Designing an antibody Fv against the Staphylococcus aureus UPF0213 protein SAV0488

Target sequence: MDSHFVYIVKCSDGSLYTGYAKDVNARVEKHNRGQGAKYTKVRRPVHLVYQEMYETKSEALKREYEIKTYTRQKKLRLIKER

Starting binder: VH: EVQLVESGGGLVQPGGSLRLSCAASGFTFSSAFMNWVRQAPGKGLEWVGQILNEEYIYTTHYAESVKGRFTISRDDSKNSLYLQMNSLKTEDTAVYYCARMDLLTPSDEDYWGQGTTVTVSS VL: DIVMTQTPLSLSVTPGQPASISCKSSQSLVRDNGNSNLNWVLQKPGQSPQRLIYEVSNRDSGVPDRFSGSGSGTDFTLKISRVEAEDVGVYYCMQMGLTHTFGQGTKLEIK

Backbone model:
Amino acid sequence: MDSHFVYIVKCSDGSLYTGYAKDVNARVEKHNRGQGAKYTKVRRPVHLVYQEMYETKSEALKREYEIKTYTRQKKLRLIKER
Amino acid sequence: EVQLVESGGGLVQPGGSLRLSCAASGFTFSSAFMNWVRQAPGKGLEWVGQILNEEYIYTTHYAESVKGRFTISRDDSKNSLYLQMNSLKTEDTAVYYCARMDLLTPSDEDYWGQGTTVTVSS
Amino acid sequence: DIVMTQTPLSLSVTPGQPASISCKSSQSLVRDNGNSNLNWVLQKPGQSPQRLIYEVSNRDSGVPDRFSGSGSGTDFTLKISRVEAEDVGVYYCMQMGLTHTFGQGTKLEIK
């Protein structure tokens, strides 16, 4: 049984970052250690505000790209409607 | 030097099919998001669709006007992009451009080919 | 789909004079980082399109500084401070999202 996650973290400057992980908690910890992504490294601390789970990597990566293309307003709506 | 060279255009009847190719060189094709853009005679540019890279599982997206009729594919071992066009209509008549455009890395350069002409006419 | 509307659709300009092209999107283009994926593309006569400006206001390499982009949200402007003969062609604004959309184009001619 595989679980694949698309997640959003809120950064210290209030911006939103979208990513993919198999273990979201471990990935958020990696971001906060400065070992995650260039974007989040300079905007620490970050915290999890949203996630979705998929059975396949393909579905998760397609969704990740889709969410990355959202405007800020659309991402905020997505987070609220959870 | 970067080159994108489209080929496979020609004359085809409505309802027919045609496959376009784009040969890429001078950049890392396998990392690029690749696009098709068309221009009807005397008209403006219209985005047709894109295909992402392996990281994003070669996901495709299409303009509503071609969805279900056109299929974008790529072969990274041949540095080649393809457009399969089925159920062609006269309004598909255009010059078709191959282009590298990436919304996730906008500061990276865009690249455009010279275009290949598709004419759909009885 | 996001609709991009350009005005005017054509301009005839005396060399040395300024030109201004407006582009309006049907939805806000503002992203998480405050930027908008709004580009300006030029197609010179007989040539393939080429990008001039990305993310509203950043000139690509080799683009003269007489070209400037501005705007936010839904309203964007391309300005040419002094039009030269080499600037003739059709200018498109373009938004990039899950799908991409061009404006109708603005044809710039020398008077």
């Amino acid at each position: 049984m595989d679980s694949h996650f698309v997640y959003i973290v809120k950064c210290s400057d209030g911006s939103l970052y979208t990513g993919y992980a198999k273990d979201v908690n471990a990935r958020v910890e990696k971001h906060n250690r400065g070992q995650g992504a260039k974007y989040t490294k300079v905007r620490r601390p970050v915290h999890l505000v949203y996630q979705e789970m998929y059975e396949t990597k393909s579905e998760a990566l397609k969704r990740e790209y889709e969410i990355k293309t959202y405007t800020r307003q659309k991402k905020l709506r997505l987070i609220k409607e959870r | 030097e970067v080159q994108l060279v489209e080929s496979g255009g020609g004359l085809v009847q409505p309802g027919g099919s045609l496959r376009l190719s784009c040969a890429a060189s001078g950049f890392t094709f396998s990392s690029a998001f690749m696009n098709w853009v068309r221009q009807a005679p005397g008209k403006g540019l219209e985005w047709v669709g894109q295909i992402l890279n392996e990281e994003y599982i070669y996901t495709t997206h299409y303009a509503e006007s071609v969805k279900g009729r056109f299929t974008i594919s790529r072969d990274d071992s041949k540095n080649s992009l393809y457009l399969q066009m089925n159920s062609l209509k006269t309004e598909d008549t255009a010059v078709y451009y191959c282009a590298r455009m990436d919304l996730l890395t906008p500061s990276d350069e865009d690249y455009w080919g010279q275009g290949t002409t598709v004419t759909v006419s009885s | 789909d996001i609709v991009m509307t350009q005005t005017p659709l054509s301009l005839s300009v005396t060399p040395g004079q300024p030109a201004s092209i407006s582009c309006k999107s049907s939805q806000s283009l503002v992203r998480d980082n405050g930027n908008s994926n709004l580009n300006w593309v030029l197609q010179k006569p007989g040539q393939s399109p080429q990008r001039l400006i990305y993310e509203v206001s950043n000139r690509d390499s080799g683009v003269p500084d007489r070209f400037s982009g501005s705007g936010s949200g839904t309203d964007f402007t391309l300005k040419i401070s002094r039009v030269e003969a080499e600037d003739v062609g059709v200018y498109y604004c373009m938004q990039m999202g899950l799908t991409h959309t061009f404006g109708q184009g603005t044809k710039l001619e020398i008077k």

The site centred on the target's helical stretch from Ser58 to Thr69 and extended to Arg72, Lys75, Tyr39 and the strand residues Ser15 and Leu16. The heavy chain's CDR-H2 and CDR-H3 loops faced the helix, while the light chain's CDR-L1 reached toward the strand.

Binder residues carry H: (heavy) or L: (light) and are numbered sequentially along each chain; unprefixed residues are the target's. Every structure and binding effect described here was computed, not measured. Each design was made from the best so far, called the incumbent.

1. L:p.Val30His and L:p.Asp32Asn changed CDR-L1, where the valine made a backbone hydrogen bond with Arg72, and the aspartate touched Leu16 and formed a salt bridge with Lys75. The prediction marked this as probably a worse binder. Histidine kept the backbone bond and leaned on Arg72, while asparagine bonded to the Leu16 backbone. Losing the salt bridge may have outweighed these gains.

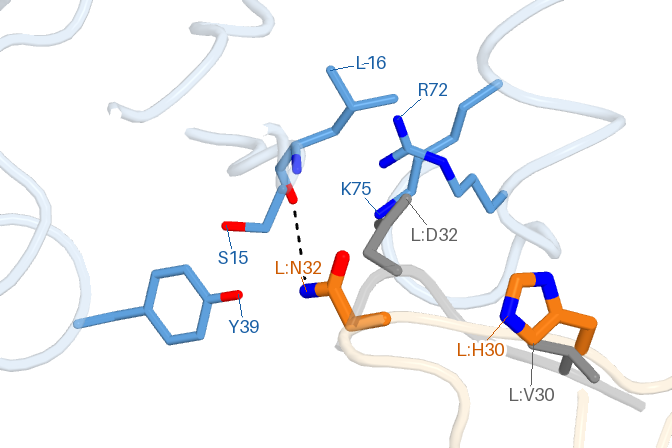
L:p.Asp32Asn and L:p.Val30His, with old side chains gray, new ones orange, and target Ser15, Leu16, Tyr39, Arg72 and Lys75 blue. Only one of the repeated predictions is pictured each time, with dashes for its possible hydrogen bonds; some don't hold up in repeat predictions, and the text doesn't count them.

2. H:p.Gln50Tyr and H:p.Ile57Met replaced a CDR-H2 glutamine that grazed Tyr65 and an isoleucine resting on Ser58 and Leu61. With both made, the Fv was predicted to bind worse. Methionine kept the same partners. The tyrosine reached Tyr65, but H:His61 and L:Leu98 lost it, suggesting competition for space.

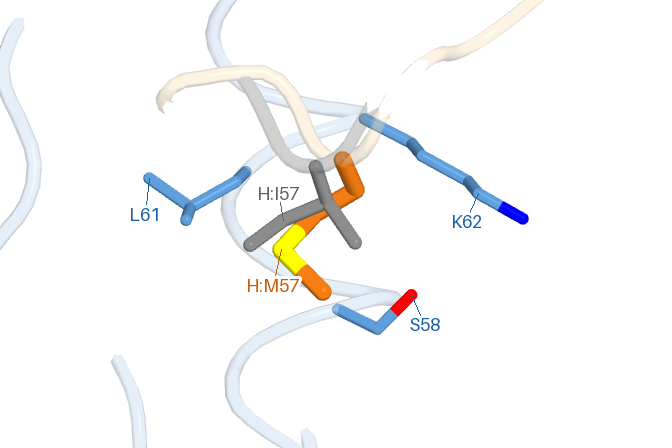
H:p.Ile57Met beside target Ser58, Leu61 and Lys62.

3. H:p.Glu55Tyr replaced a CDR-H2 glutamate that scarcely reached Leu61, and L:p.Asp32Glu lengthened the acid paired with Lys75. Against the incumbent, this design likely won on predicted binding, and it was carried forward. The new tyrosine and H:Tyr56 both covered Leu61. L:Glu32 touched Ser15, bonded to the Leu16 backbone and paired with Arg72. Either hydrophobic cover or the acid's longer reach could have helped.

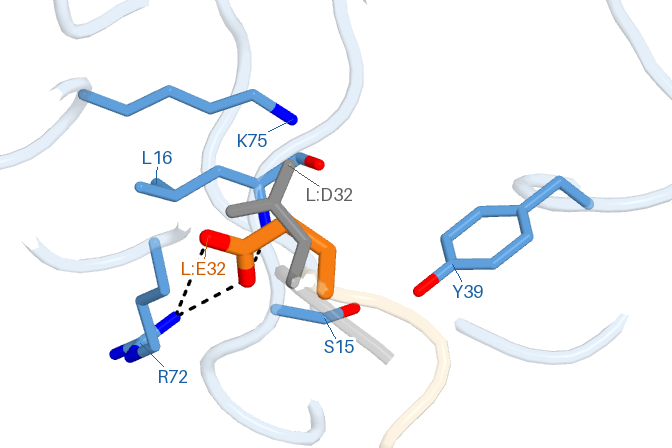
L:p.Asp32Glu among target Ser15, Leu16, Arg72 and Lys75.

4. H:p.Phe33Pro removed a CDR-H1 ring lying against Tyr65, and L:p.Glu32Asp shortened the acid spanning Ser15, Leu16 and Arg72. The modelled interface was likely worse than the incumbent's. Proline made no lasting contact, and aspartate returned to Lys75 without the Leu16 backbone bond. Both losses plausibly mattered.

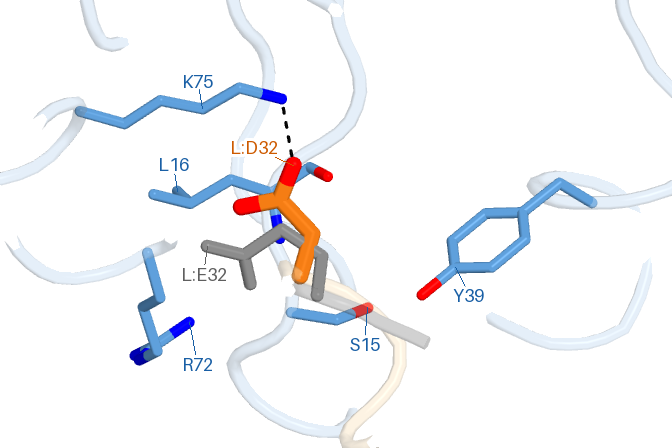
L:p.Glu32Asp near target Leu16, Arg72 and Lys75.

5. H:p.Thr59Trp enlarged a CDR-H2 residue touching Lys62, and H:p.Asp102Ser changed a CDR-H3 residue with no stable target contact. Prediction placed the pair slightly above the incumbent, and both were kept. Tryptophan spread across Lys62, Tyr65 and Glu66 as H:His61 left Tyr65; serine remained unengaged. Broader packing was a plausible cause, although removing a charge could have contributed.

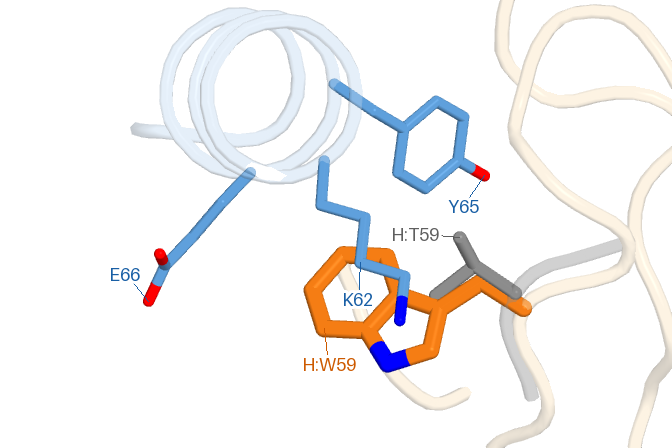
H:p.Thr59Trp beside target Lys62, Tyr65 and Glu66.

6. H:p.Tyr55Leu replaced the ring on Leu61, and H:p.Leu104Ile reshaped the CDR-H3 residue lying against Tyr65 and Lys68. The variant showed greatly reduced predicted binding. H:Leu55 hardly reached Leu61, isoleucine lost Lys68, and the L:Val30 backbone bond to Arg72 disappeared. Hydrophobic character apparently was not enough without the matching shape.

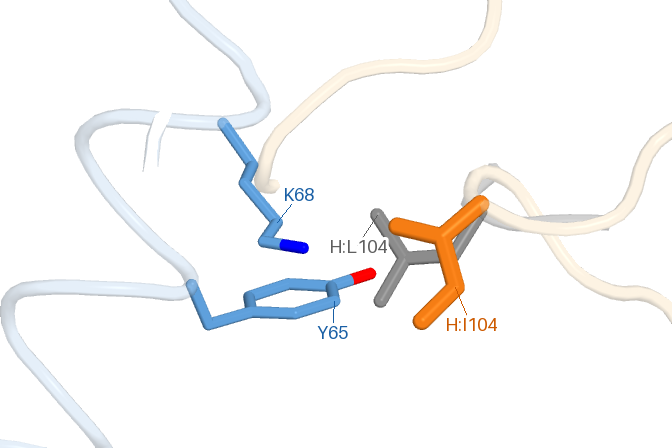
H:p.Leu104Ile beside target Tyr65 and Lys68.

7. H:p.Trp59Thr removed the ring spanning Lys62, Tyr65 and Glu66, and L:p.Glu32Asp shortened an acid that by now paired with both Arg72 and Lys75. The calculation labelled this probably a much worse binder. Threonine held only Lys62, and aspartate kept only the Lys75 bridge of the two. The smaller residues seemingly could not span the same partners.

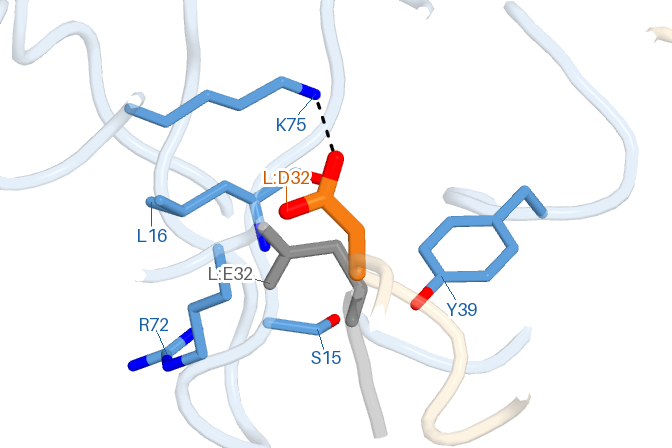
L:p.Glu32Asp among target Leu16, Tyr39, Arg72 and Lys75.

8. H:p.Leu104Ile altered the leucine on Tyr65 and Lys68, while L:p.Asn33Asp replaced a CDR-L1 amide hydrogen-bonded to Tyr39. With these substitutions, the Fv was expected to bind far worse. Isoleucine again missed Lys68, aspartate lost Tyr39, and CDR-L1 lost bonds to the Thr69 and Arg72 backbones. Branching nearer the backbone, exchanging a hydrogen-bond donor for a charge, or both may have been responsible.

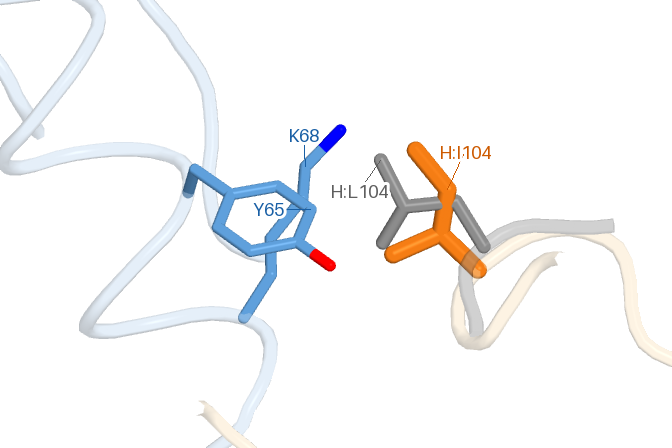
H:p.Leu104Ile with target Tyr65 and Lys68.

9. H:p.Ile57Leu changed the residue then on Ser58 and Lys62, and L:p.Asn33Asp again replaced the partner of Tyr39. Against the incumbent, the pair likely lost heavily on predicted binding. Leucine retained only Ser58, and aspartate merely brushed Tyr39. The repeat cast suspicion on the aspartate, although it was never tested alone.

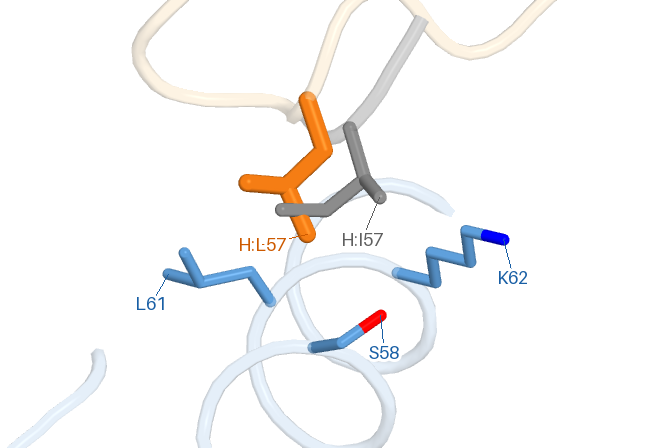
H:p.Ile57Leu near target Ser58, Leu61 and Lys62.

10. H:p.Tyr55Glu and H:p.Trp59Thr removed one ring from Leu61 and another from Lys62, Tyr65 and Glu66. The computed interface was likely far worse than the incumbent's. Glutamate only grazed Leu61, which H:Tyr56 also left, and threonine held just Lys62. Since L:Glu32 remained, the drop suggested that the two aromatics together had value of their own.

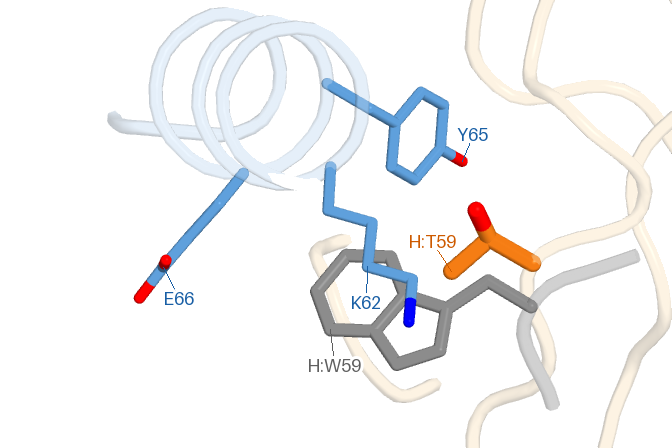
H:p.Trp59Thr beside target Lys62, Tyr65 and Glu66.

11. L:p.Val30Lys and L:p.Arg31Met replaced the valine backbone-bonded to Arg72 and an arginine that touched Thr69 and bonded to the Lys68 and Thr69 backbones. Prediction placed this design slightly above the incumbent, which it replaced. Lysine preserved the backbone bond, and methionine lay against Thr69 and Tyr70. Nonpolar packing may have suited this spot, amid basic target residues, a little better than a positive charge.

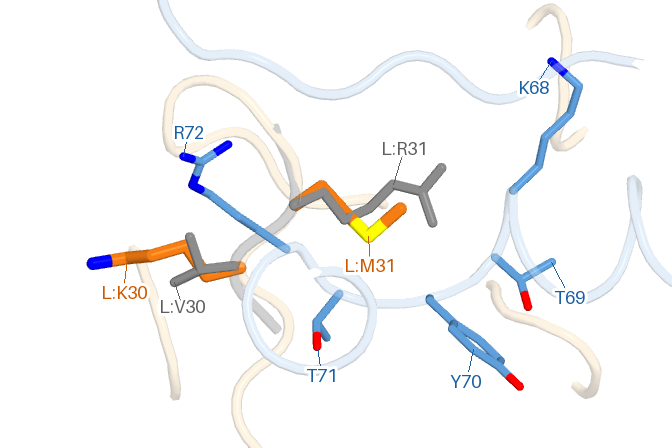
L:p.Arg31Met and L:p.Val30Lys along target Lys68 to Arg72.

12. L:p.Ser28Thr changed a CDR-L1 serine that skimmed Thr71, and L:p.Lys30Leu changed the backbone partner of Arg72. The variant showed essentially unchanged predicted binding, so the incumbent stayed. Threonine only brushed Thr71 and Gln73, and leucine kept the backbone bond. Neither side chain appeared to do much at the interface.

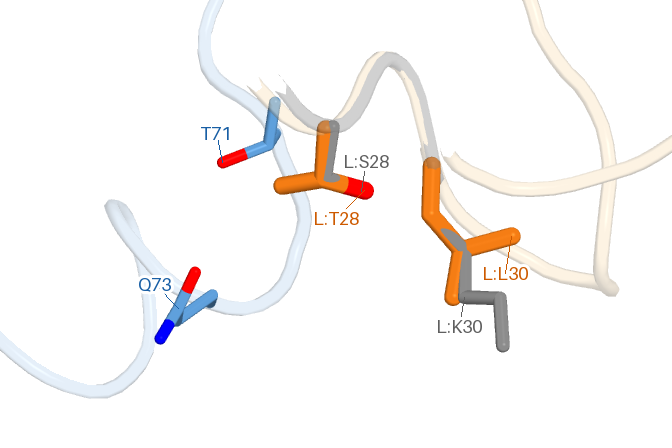
L:p.Lys30Leu and L:p.Ser28Thr near target Thr71 and Gln73.

13. H:p.Phe33Met replaced the ring on Tyr65, and L:p.Gly97Leu enlarged a CDR-L3 glycine in marginal contact with Tyr65 and Thr69. The prediction read as probably a worse binder. Methionine scarcely met Tyr65, and leucine only grazed Thr69 and Thr71. An aromatic contact had apparently been surrendered for little return.

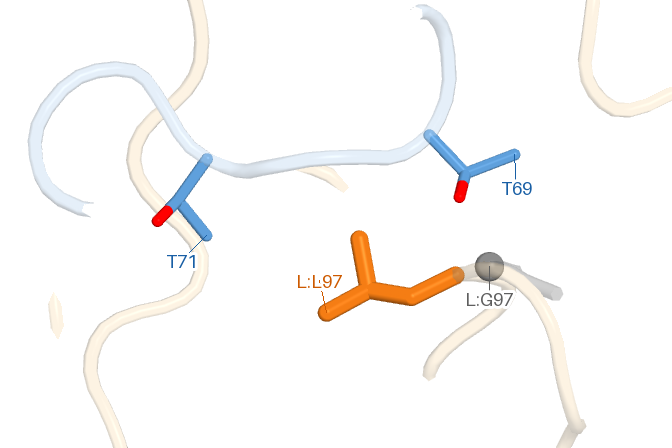
L:p.Gly97Leu near target Thr69 and Thr71.

14. L:p.Lys30Glu reversed the charge of the backbone partner of Arg72, and L:p.Glu32Gln neutralised the acid bridging Arg72 and Lys75. Given both changes, the Fv was predicted to bind worse. The backbone bond survived, and glutamine bonded to Tyr39 and the Leu16 backbone, but both salt bridges vanished. Negative charge at L:30 seemingly could not stand in for it at L:32.

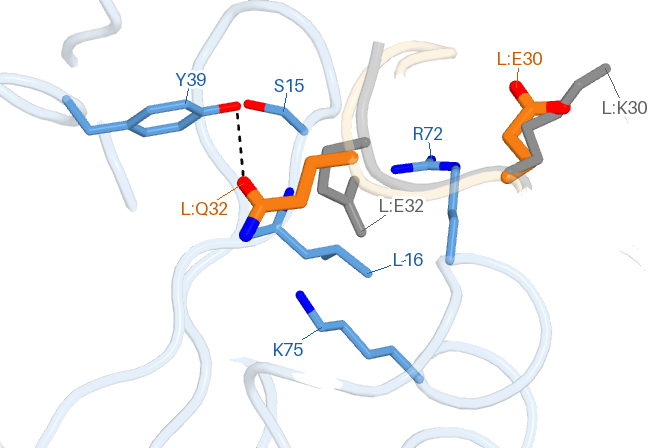
L:p.Glu32Gln and L:p.Lys30Glu among target Leu16, Tyr39, Arg72 and Lys75.

15. H:p.Ile57Gln and H:p.Trp59Gln put amides in place of side chains covering Ser58, Lys62 and Tyr65. Against the incumbent, they likely lost by a wide margin on predicted binding. H:Gln57 touched Ser58 and Leu61; H:Gln59 kept Lys62 and bonded to the Leu61 backbone but missed Tyr65. The polar contact probably could not repay the lost hydrophobic surface.

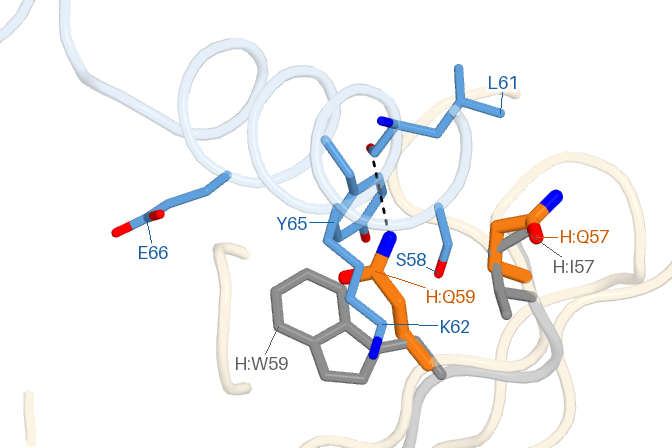
H:p.Trp59Gln and H:p.Ile57Gln beside target Ser58, Leu61, Lys62 and Tyr65.

16. H:p.Tyr56Trp enlarged a CDR-H2 ring that touched Leu61 and Tyr65 and hydrogen-bonded to Glu64, while L:p.Met31Tyr replaced the methionine on Thr69 and Tyr70. The modelled interface was likely about equal to that of the incumbent, which stayed. Tryptophan traded the hydrogen bond for added packing against Glu64 and Lys68, and L:Tyr31 shifted to Tyr70 and Thr71. Gains and losses may have cancelled.

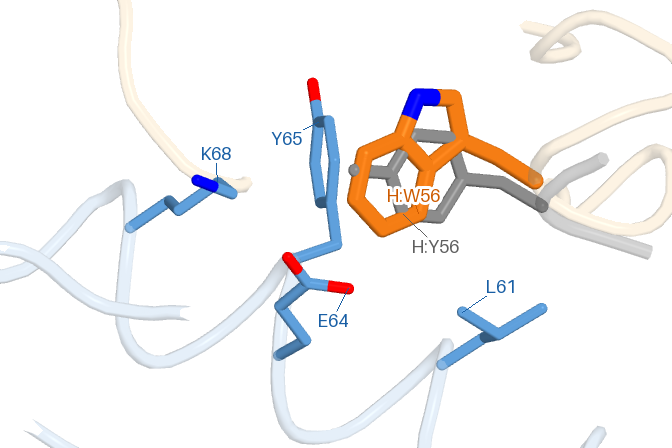
H:p.Tyr56Trp among target Leu61, Glu64, Tyr65 and Lys68.

17. H:p.Trp59Thr removed the ring on Lys62 and Tyr65, and L:p.Lys30Val restored the original backbone partner of Arg72. The calculation placed the pair below the incumbent. Valine kept the bond, whereas threonine missed Tyr65, and the return of H:His61 to that residue apparently did not compensate. The missing tryptophan was the likelier cause, though it was not isolated.

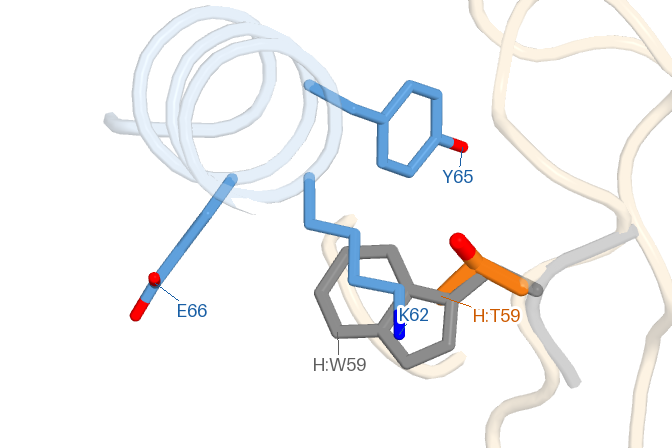
H:p.Trp59Thr with target Lys62, Tyr65 and Glu66.

18. H:p.Leu104Asp replaced the leucine on Tyr65 and Lys68, and L:p.Glu32Tyr replaced the acid engaging Ser15, Leu16, Arg72 and Lys75. The variant showed sharply reduced predicted binding. Aspartate found no stable partner, and tyrosine rested only on Tyr39. Losing hydrophobic packing and salt bridges together probably explained the fall.

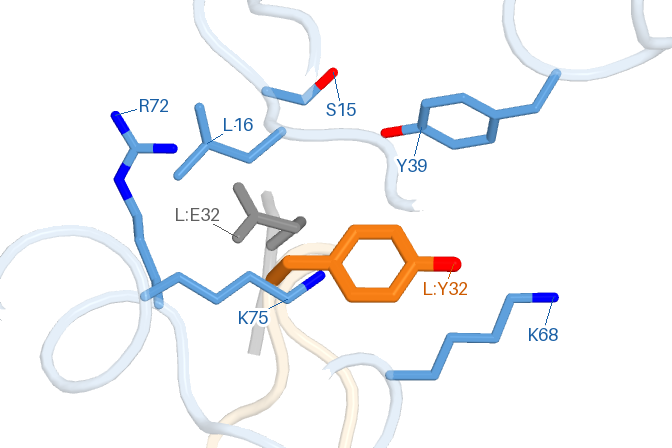
L:p.Glu32Tyr among target Leu16, Tyr39, Arg72 and Lys75.

Design 11 was the best overall, with a confidently modelled interface and far better predicted binding than the start. It carried H:p.Glu55Tyr, H:p.Thr59Trp, H:p.Asp102Ser, L:p.Val30Lys, L:p.Arg31Met and L:p.Asp32Glu.

Final binder: VH: EVQLVESGGGLVQPGGSLRLSCAASGFTFSSAFMNWVRQAPGKGLEWVGQILNEYYIYWTHYAESVKGRFTISRDDSKNSLYLQMNSLKTEDTAVYYCARMSLLTPSDEDYWGQGTTVTVSS VL: DIVMTQTPLSLSVTPGQPASISCKSSQSLKMENGNSNLNWVLQKPGQSPQRLIYEVSNRDSGVPDRFSGSGSGTDFTLKISRVEAEDVGVYYCMQMGLTHTFGQGTKLEIK

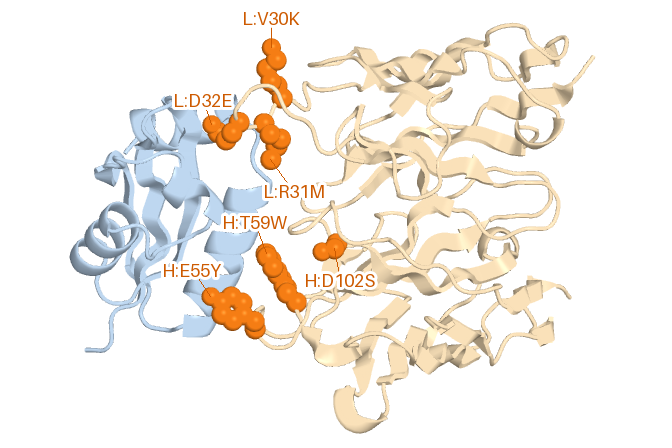
The final complex, with the target pale blue, the binder pale orange and side chains differing from the start as orange spheres.

The predictions favoured broad hydrophobic cover of the target helix: aromatics at H:55 and H:56 over Leu61, phenylalanine at H:33 and tryptophan at H:59 against Tyr65, isoleucine at H:57 by Ser58, and leucine at H:104 reaching both Tyr65 and Lys68. H:Leu52, H:Leu103 and L:Leu98 completed this surface but were never varied.

In CDR-L1 they favoured glutamate at L:32, long enough to reach the Leu16 backbone, Arg72 and Lys75, alongside asparagine at L:33 for Tyr39 and a sizeable uncharged residue at L:31. L:30 bonded through its backbone with varied side chains. Because substitutions came in pairs, these individual preferences remained inferences. The predictions argued against shortening or neutralising L:Glu32, putting aspartate at L:33, removing the aromatic rings from the helix, and assuming that leucine and isoleucine were interchangeable.